# Reshaping a nanobody interface on an archaeal nucleotidyltransferase domain

The target is an archaeal nucleotidyltransferase domain-containing protein, possibly a single domain of it: MGEEERIDAILIWGSYAKREESARSDVDICIVAPGVDPYLLYKRTLKVGGLDGRLDIKIFELLPLYLKMEVIRDHEIIYARDRLRLYEYFYFFRKLWADQKRRQRL

The starting binder is a nanobody (VHH): DVQLQESGGGLVQAGGSLRLSCAASGSFDNFLIVGWWRQAPGKEREFVARIDILDDIELADSVKGRFTISIDSAENTLALQMNRLKPEDTAVYYCFAIDARVYWGQGTQVTVSS

Backbone model:
């Protein structure tokens, strides 16, 4: 998982994931693709126009850890190649986060 | 709002071929993933094939070697070429596309007789 040059998951997150109706704010999308050049993927996503351009597309691998954790904590899965492997990948970042928080307590 | 419309379904004898097409109100290049699902009577929906925005293609194991998925950019259609059809392929076939939402068409019936 994550070694092939393909999309592993597409997630909705942020304010839109928490609501079911009319906020009309941008829809936050996060693409998980660890085996892909994130620069190439980002450039390809510029063509995506859904919801009249109200999409905000993030690439998970480019996010700083605190934003990765926000995605991990609260998202909806639109698409996942393998949910178990996705959650194993997320678990790695949860461990990193726990280590970072421990060091910051000093 | 994105609209998807399938066509090309019908009745075909086992061993035959059929080509499904899906037209979209927007360009297929504007989606993260496009593809095909199917649902046979009394069964759950089954993934058939997809192309992602990186041009990566995945086919279900049950159709590998028999089905081909492609996008015709000139006509802006998503195609599913189905060869060596089996009675088990009998289902309603749905085109789908994904951006922030999942869009599906109305479906087209494919029936494969013995």
């Amino acid at each position: 998982m994550g070694e092939e040059e393909r999309i592993d998951a597409i997630l909705i997150w942020g304010s839109y994931a928490k609501r079911e109706e009319s906020a009309r704010s941008d829809v936050d999308i996060c693409i998980v693709a660890p085996g892909v050049d994130p620069y190439l993927l980002y450039k390809r996503t510029l063509k995506v126009g859904g919801l009249d351009g109200r999409l905000d597309i993030k690439i998970f691998e480019l996010l700083p850890l605190y934003l990765k954790m926000e995605v991990i904590r609260d998202h909806e899965i639109i698409y996942a190649r393998d949910r178990l492997r996705l959650y194993e990948y997320f678990y790695f970042f949860r461990k990193l986060w726990a280590d970072q928080k421990r060091r910051q307590r000093l | 709002d994105v609209q998807l419309q399938e066509s090309g379904g019908g009745l075909v004898q086992a061993g035959g071929s059929l080509r499904l097409s899906c037209a979209a109100s927007g360009s297929f290049d504007n989606f993260l993933i496009v593809g095909w699902w199917r649902q046979a009577p009394g069964k759950e929906r089954e993934f058939v094939a997809r192309i992602d925005i990186l041009d990566d293609i995945e086919l279900a194991d049950s159709v590998k070697g028999r089905f081909t998925i492609s996008i015709d950019s000139a006509e802006n259609t998503l195609a599913l070429q189905m060869n060596r059809l089996k009675p088990e392929d009998t289902a309603v076939y749905y085109c789908f596309a994904i951006d922030a939402r999942v869009y599906w068409g109305q479906g087209t019936q494919v029936t494969v007789s013995s």

The site spans hydrophobic strand residues of the target (I10, V27, I29, I31, L55, Y79), helical residues (L41, R44, T45) and loops carrying E4 to I7, V36, V48, G49 and R81. The binder meets it with all three of its binding loops, CDR1 to CDR3. Numbering is sequential along each chain and follows no antibody scheme.

All structures and binding effects here are computed, not measured. Swaps are always in the binder, and each variant is compared with the parent sequence, meaning the best design so far.

## CDR2 and the neighboring loops

What does L54F+D55G+A100S do? Binder L54 rests against target R6, V36 and L41, binder D55 forms a salt bridge with target R44, and binder A100 touches target V27, I29 and L51. Predicted affinity falls sharply, and no reliable bound arrangement emerges. Added bulk, a lost charge pair or a hydroxyl among hydrophobic groups could each be responsible.

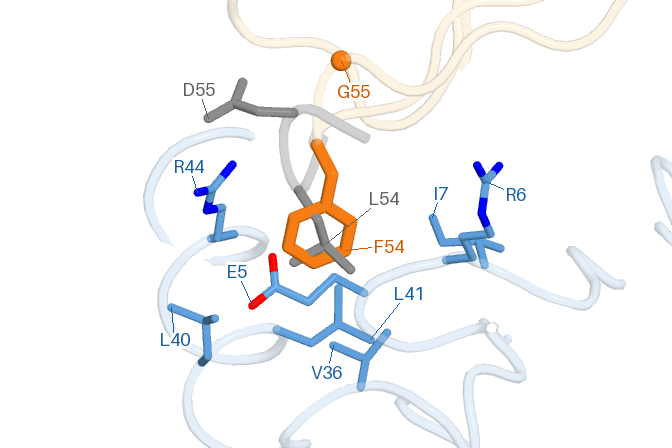
L54F+D55G near target R6, V36, L41 and R44, with old side chains in gray, new ones in orange and target residues in blue. Here and below, any dashes link polar atoms that lie close in one sampled model; only those that persist from model to model count as bonds in the text.

How does L32K+I53A fare? Binder L32 sits on target I10, I31 and V48, while binder I53 leans on target R44 and hydrogen-bonds to it through the backbone. There is a large fall in predicted affinity, and the binder's placement becomes uncertain. Burying lysine in a hydrophobic patch is probably costly, though trimming I53 may also matter.

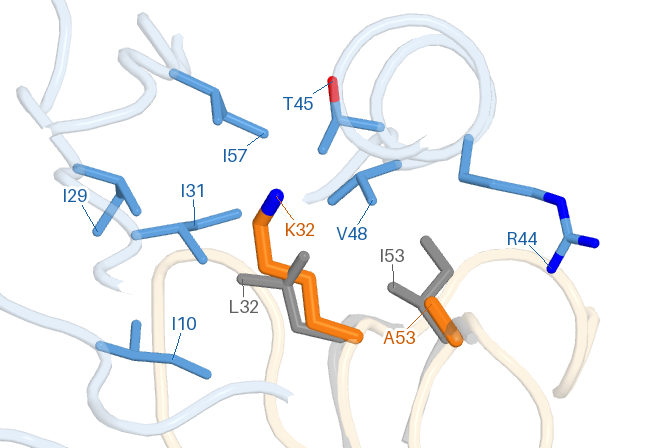
L32K+I53A laid onto the parent's pose, near target I10, I31, R44 and V48.

What about D52E, which adds one methylene? Binder D52 touches target I7 and hydrogen-bonds to its backbone. Predicted affinity falls, with no dependable model of the new contacts. Since the charge is unchanged, the likely issue is reach: a hydrogen bond to backbone needs precise geometry.

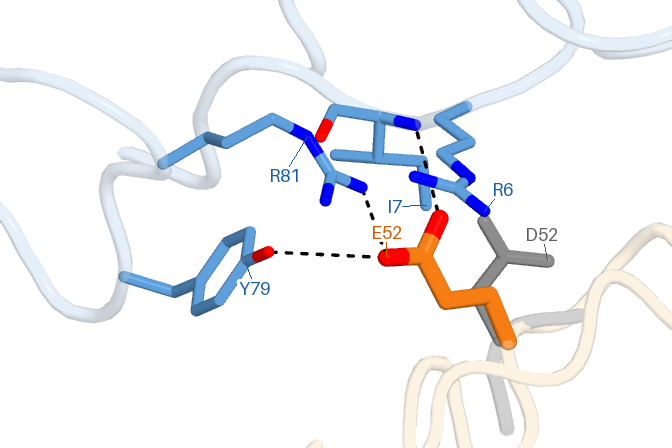
D52E beside target R6, I7, Y79 and R81.

What happens with two aromatic swaps, I33F+I53W? Binder I33 lies against target I10 and Y79, and binder I53 against target R44. Predicted affinity falls steeply, and the complex cannot be modelled with confidence. One or both rings may be too large for the space an isoleucine occupies.

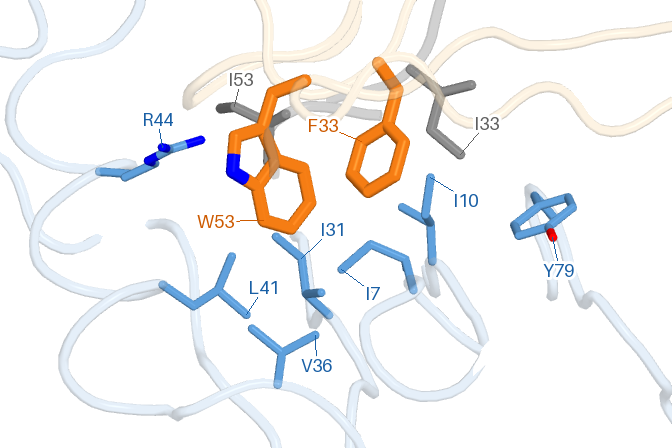
I33F+I53W among target I10, L41, R44 and Y79.

## CDR3 on the strands, CDR2 by the helix

How does D99L change things? Binder D99 only grazes a mostly hydrophobic group of target residues: I10, I29, V48, G50, L55 and I78. Predicted affinity rises, and this variant becomes the parent sequence. The leucine settles against target I29 and L55. It probably helps both by adding nonpolar contact and by removing a carboxylate that has no charged partner there.

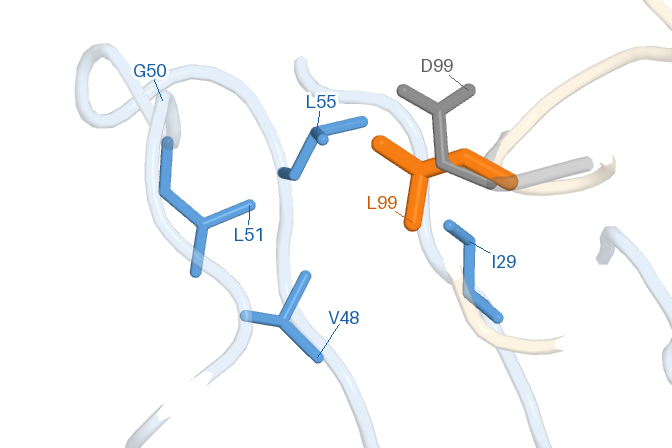
D99L facing target I29, V48, L51 and L55.

What follows from R50L+D52T+L99I? Binder R50 touches and hydrogen-bonds to target Y79, binder D52 meets target I7, and binder L99 contacts target I29 and L55. Predicted affinity falls a long way. The binder shifts, keeping contact with target Y79 and I7, while I99 trades the leucine's packing for a backbone hydrogen bond with target G49. Framework residues W37 and F47 reach the target, but the salt bridges to target R44 and R6 disappear. The replaced residues may together help hold the original orientation.

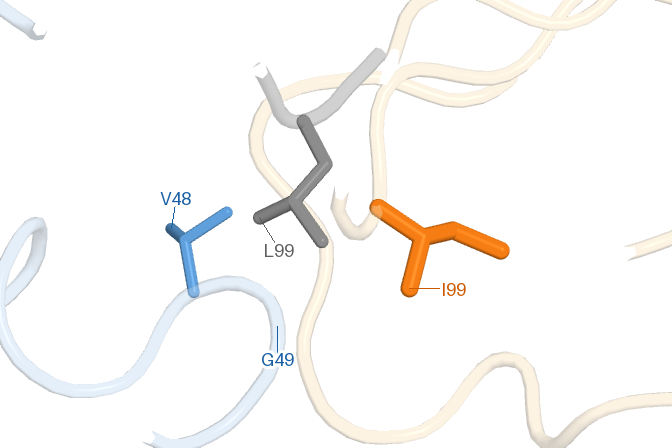
L99I near target V48 and G49, with the old binder laid onto the new pose.

What is the effect of I53Q alone? In the parent sequence, I53 contacts target L41 and R44. Predicted affinity falls. Glutamine keeps the backbone hydrogen bond to target R44 but loses the packing, which suggests that a nonpolar side chain contributes here in its own right.

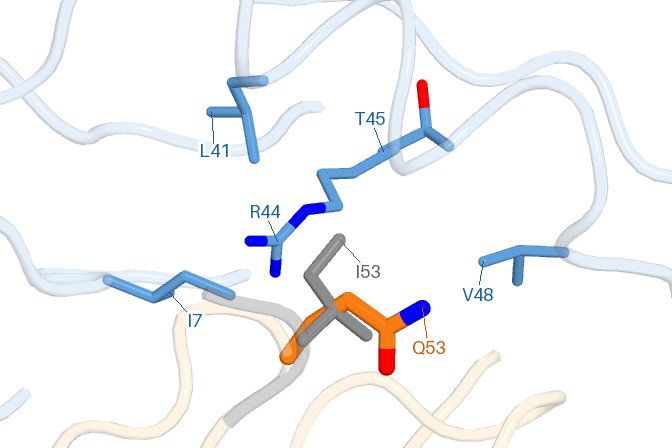
I53Q next to target L41, R44 and T45.

Where does L54V+I98P+A100V lead? Binder L54 touches target R6, V36 and L41, binder I98 touches target Y79, and binder A100 now only skims residues such as target V27 and I29. Predicted affinity rises, so all three swaps carry forward. V54 retains target V36 and L41, P98 adds target I10, and V100 engages target V27, although binder L99 loses target I29. A closer hydrophobic fit is plausible, but no single swap can take the credit.

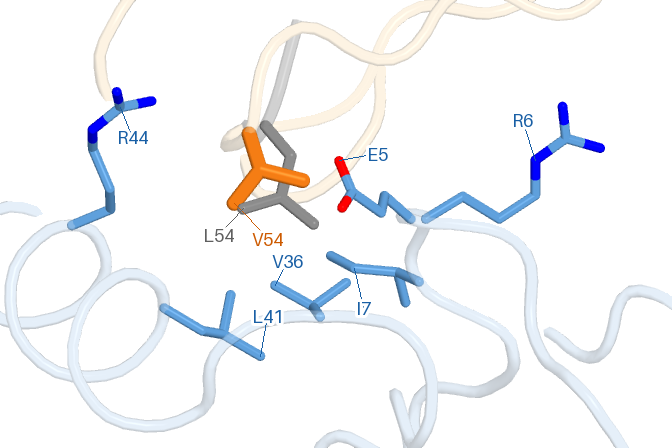
L54V near target R6, V36 and L41.

## The charged edge and the hydrophobic center

What does V54M+D56Y bring? Binder V54 contacts target V36 and L41, and binder D56 forms a salt bridge with target R6. Predicted affinity holds about level, and the parent sequence stays. Methionine extends to target L40 and R44, while tyrosine lies along target E4, E5 and R6. These gains may be offset by losing the salt bridges from binder D56 and E58 to target R6.

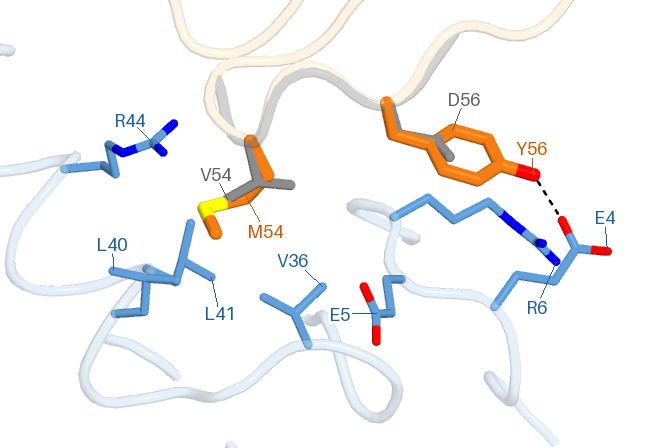
V54M+D56Y with target E4, E5, R6, V36, L40, L41 and R44.

How does the interface respond to D52N+I53L+R101G? Binder D52 bonds to the backbone of target I7, binder I53 rests on target R44, and binder R101 just brushes target I78. Predicted affinity falls heavily, leaving no trustworthy pose. Because R101 makes so little contact, the two conservative-looking CDR2 swaps are the likelier causes, although glycine could also loosen CDR3.

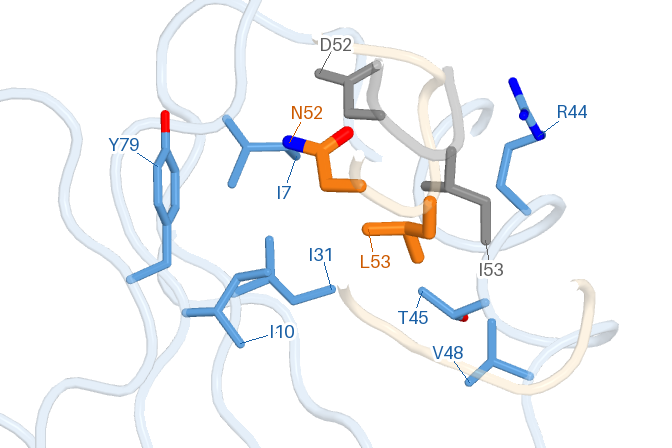
D52N+I53L near target I7, R44 and T45.

What comes of L32I+R50M+L99I? Binder L32 contacts target I10 and I31, and binder L99 contacts target L55. Binder R50 hydrogen-bonds to target Y79 but lies near the like charges of target R6 and R81. Predicted affinity falls sharply, and the binding geometry is unresolved. Any relief of repulsion seems outweighed by the lost hydrogen bond or the altered branching of the leucines.

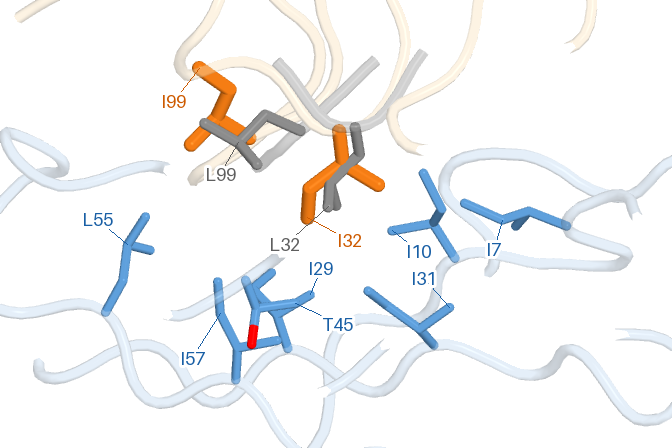
L32I+L99I among target I10, I29, I31 and L55.

What if the swaps are D56Y+P98I? Binder D56 pairs with target R6, and binder P98 touches target I10 and Y79. Predicted affinity rises, making this the parent sequence. Y56 spreads over target E4, E5 and R6, and the restored I98 keeps only target Y79. Elsewhere, binder N30 gains a hydrogen bond to target G49, binder I53 reaches target L41, and binder V100 reaches target I29. The broad tyrosine contact, a CDR3 freed from proline's constraint, or both may explain the gain.

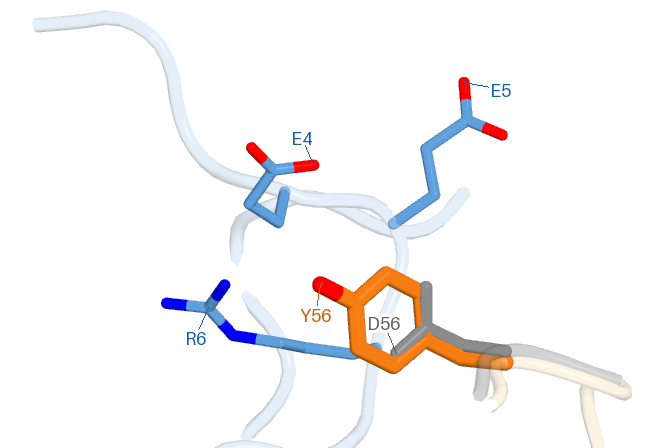
D56Y alongside target E4, E5 and R6.

## Around CDR1 and CDR2

What difference does N30S make? Binder N30 touches target G49 and hydrogen-bonds to its backbone. Predicted affinity is essentially unchanged, and the swap is not kept. Serine makes only glancing contact with target K47, V48 and G49, so the asparagine's bond appears to be worth little.

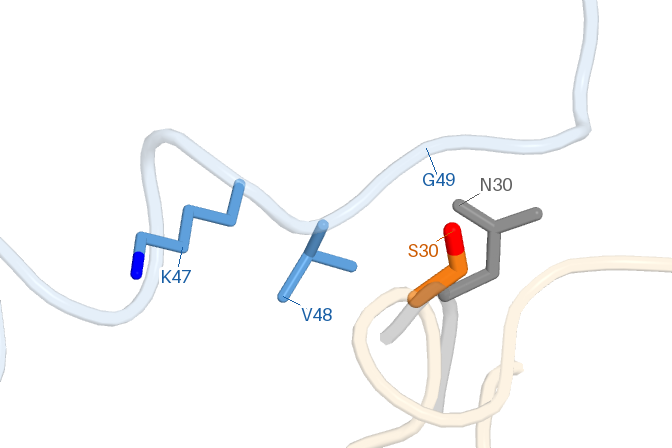
N30S beside target K47, V48 and G49.

How does V54Y compare? Binder V54 now sits against target R6 and V36. The fall in predicted affinity is large. Tyrosine contacts target V36, L40 and L41, while binder I53 loses its hold on target L41. The rigid ring may crowd its neighbor, which would also fit the earlier variant containing L54F.

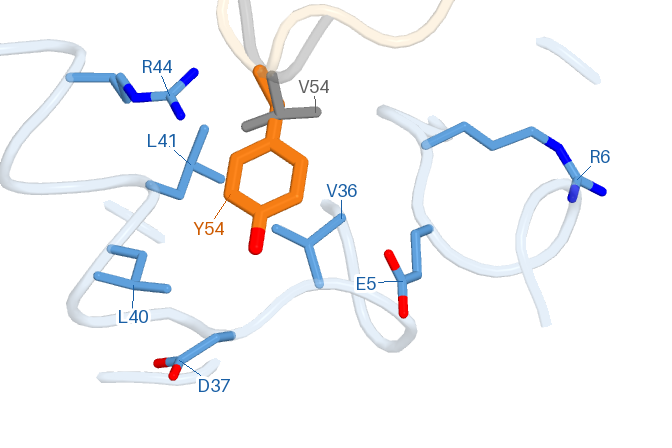
V54Y near target R6, V36, L40 and L41.

What happens when D52G removes a side chain? Binder D52 still touches target I7 and bonds to its backbone. Predicted affinity falls steeply. Glycine makes no stable contact, and binder I53 exchanges target L41 for target I7. Together with D52E, this suggests that aspartate is a closely fitted anchor that positions CDR2.

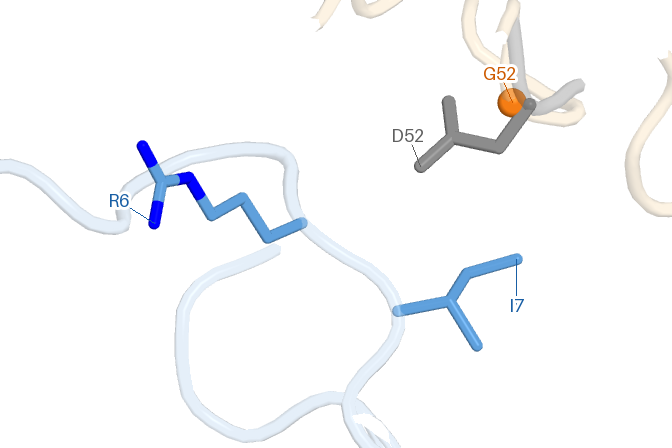
D52G next to target R6 and I7.

What is the result of L32T+D55N+V100I? Binder L32 lies on target I10 and I31, binder D55 pairs with target R44, and binder V100 lies on target V27 and I29. Predicted affinity falls. I100 adds target L51, but T32 loses target I31 and N55 hardly meets target R44. The lost packing and salt bridge probably outweigh the extra contact.

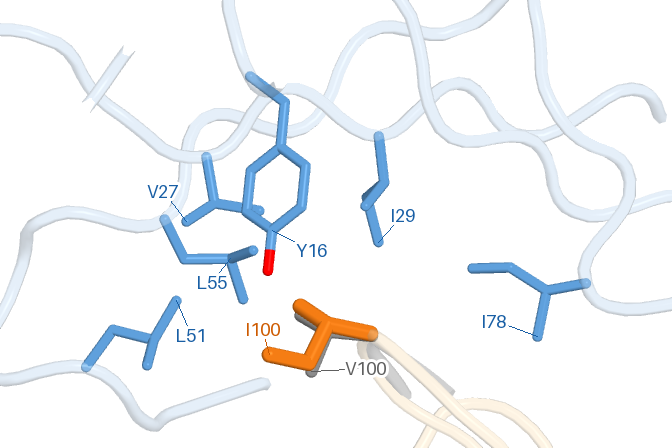
V100I among target V27, I29 and L51.

How does I33L+D55Y+E58V turn out? Binder I33 contacts target I10 and Y79, while binder D55 and E58 form salt bridges with target R44 and R81, respectively. Predicted affinity falls greatly. L33 loses target I10, Y55 lies against target R44 without a charge to offer, and V58 only grazes target R6. Removing two acids from this arginine-rich surface is a likely cause, though the swap at 33 may share the blame.

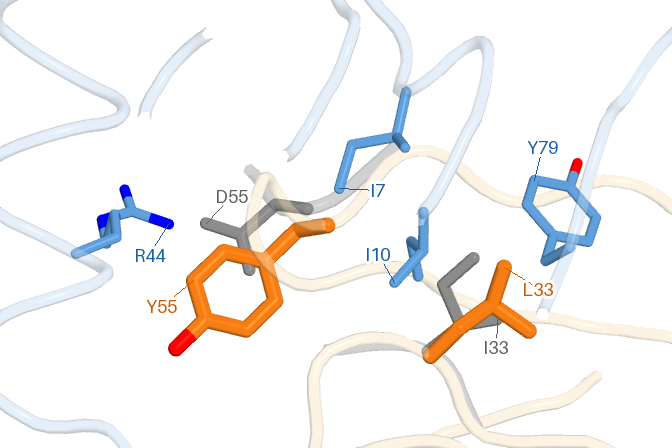
I33L+D55Y with target I7, I10, R44 and Y79.

What does I53G+I98Q change? Binder I53 nestles against target L41, R44 and T45, and binder I98 against target Y79. Predicted affinity falls far below that of the parent sequence. Both new residues make only faint contact, and binder I33 and V54 lose target I10 and V36, respectively. New backbone hydrogen bonds from CDR1 to target R44 apparently cannot replace the hydrophobic packing.

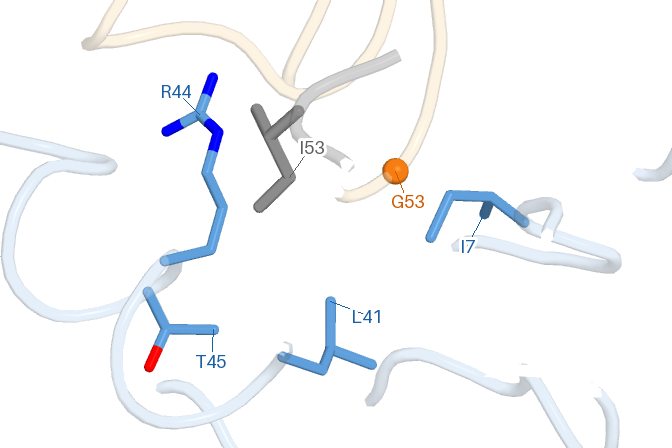
I53G near target I7, L41, R44 and T45.

What does the shorter side chain of L32V do? Binder L32 contacts target I10 and I31. Predicted affinity stays about the same, and the parent sequence is retained. Valine keeps both contacts and adds target I7, with some contacts gained and others lost nearby. This position seems able to accept a smaller side chain that stays nonpolar and covers the same patch.

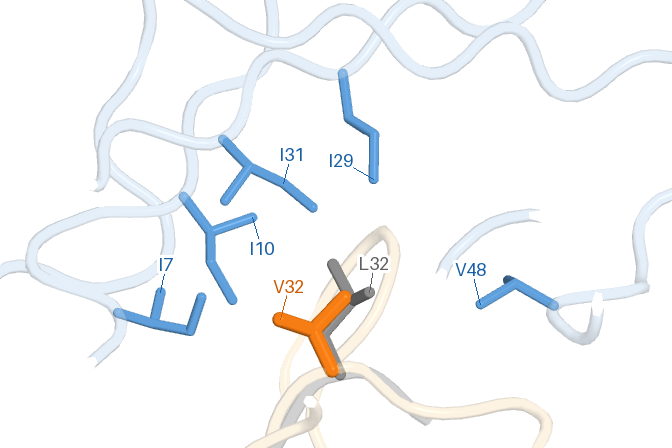
L32V among target I7, I10 and I31.

## The whole interface

The best design overall carries L54V+D56Y+D99L+A100V, with a confidently modelled interface and a predicted affinity far above that of the start: DVQLQESGGGLVQAGGSLRLSCAASGSFDNFLIVGWWRQAPGKEREFVARIDIVDYIELADSVKGRFTISIDSAENTLALQMNRLKPEDTAVYYCFAILVRVYWGQGTQVTVSS

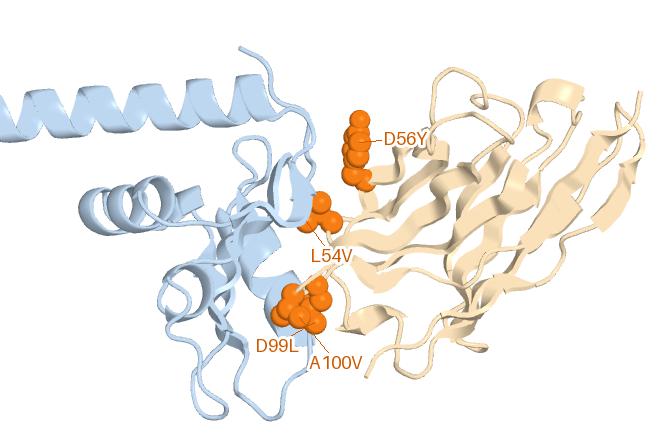
The final complex, with the target in pale blue, the binder in pale orange and the side chains that differ from the start as orange spheres.

The predictions favor aliphatic side chains over the target's strands: binder L32 or V32 on target I10 and I31, binder I33 and I98 around target Y79, binder L99 on target L55, and binder V100 on target V27 and I29. Leucine in place of aspartate at 99 is the one gain traced to a single swap.

In CDR2, they favor D52 for the backbone of target I7, I53 against the target's helix, and a modest nonpolar residue at 54. Binder Y56 suits the stretch from target E4 to R6. Binder D55 and E58 are best left paired with target R44 and R81, and binder R50 with target Y79, although the evidence for these four positions comes only from combined swaps.

The predictions argue against lengthening or removing the side chain at binder position 52, making 53 polar, or placing an aromatic ring at 54. Less directly, they disfavor polar residues at 32, aromatic bulk at 33 or 53, and isoleucine at 99. Binder position 30 appears more forgiving, accepting serine as well as asparagine.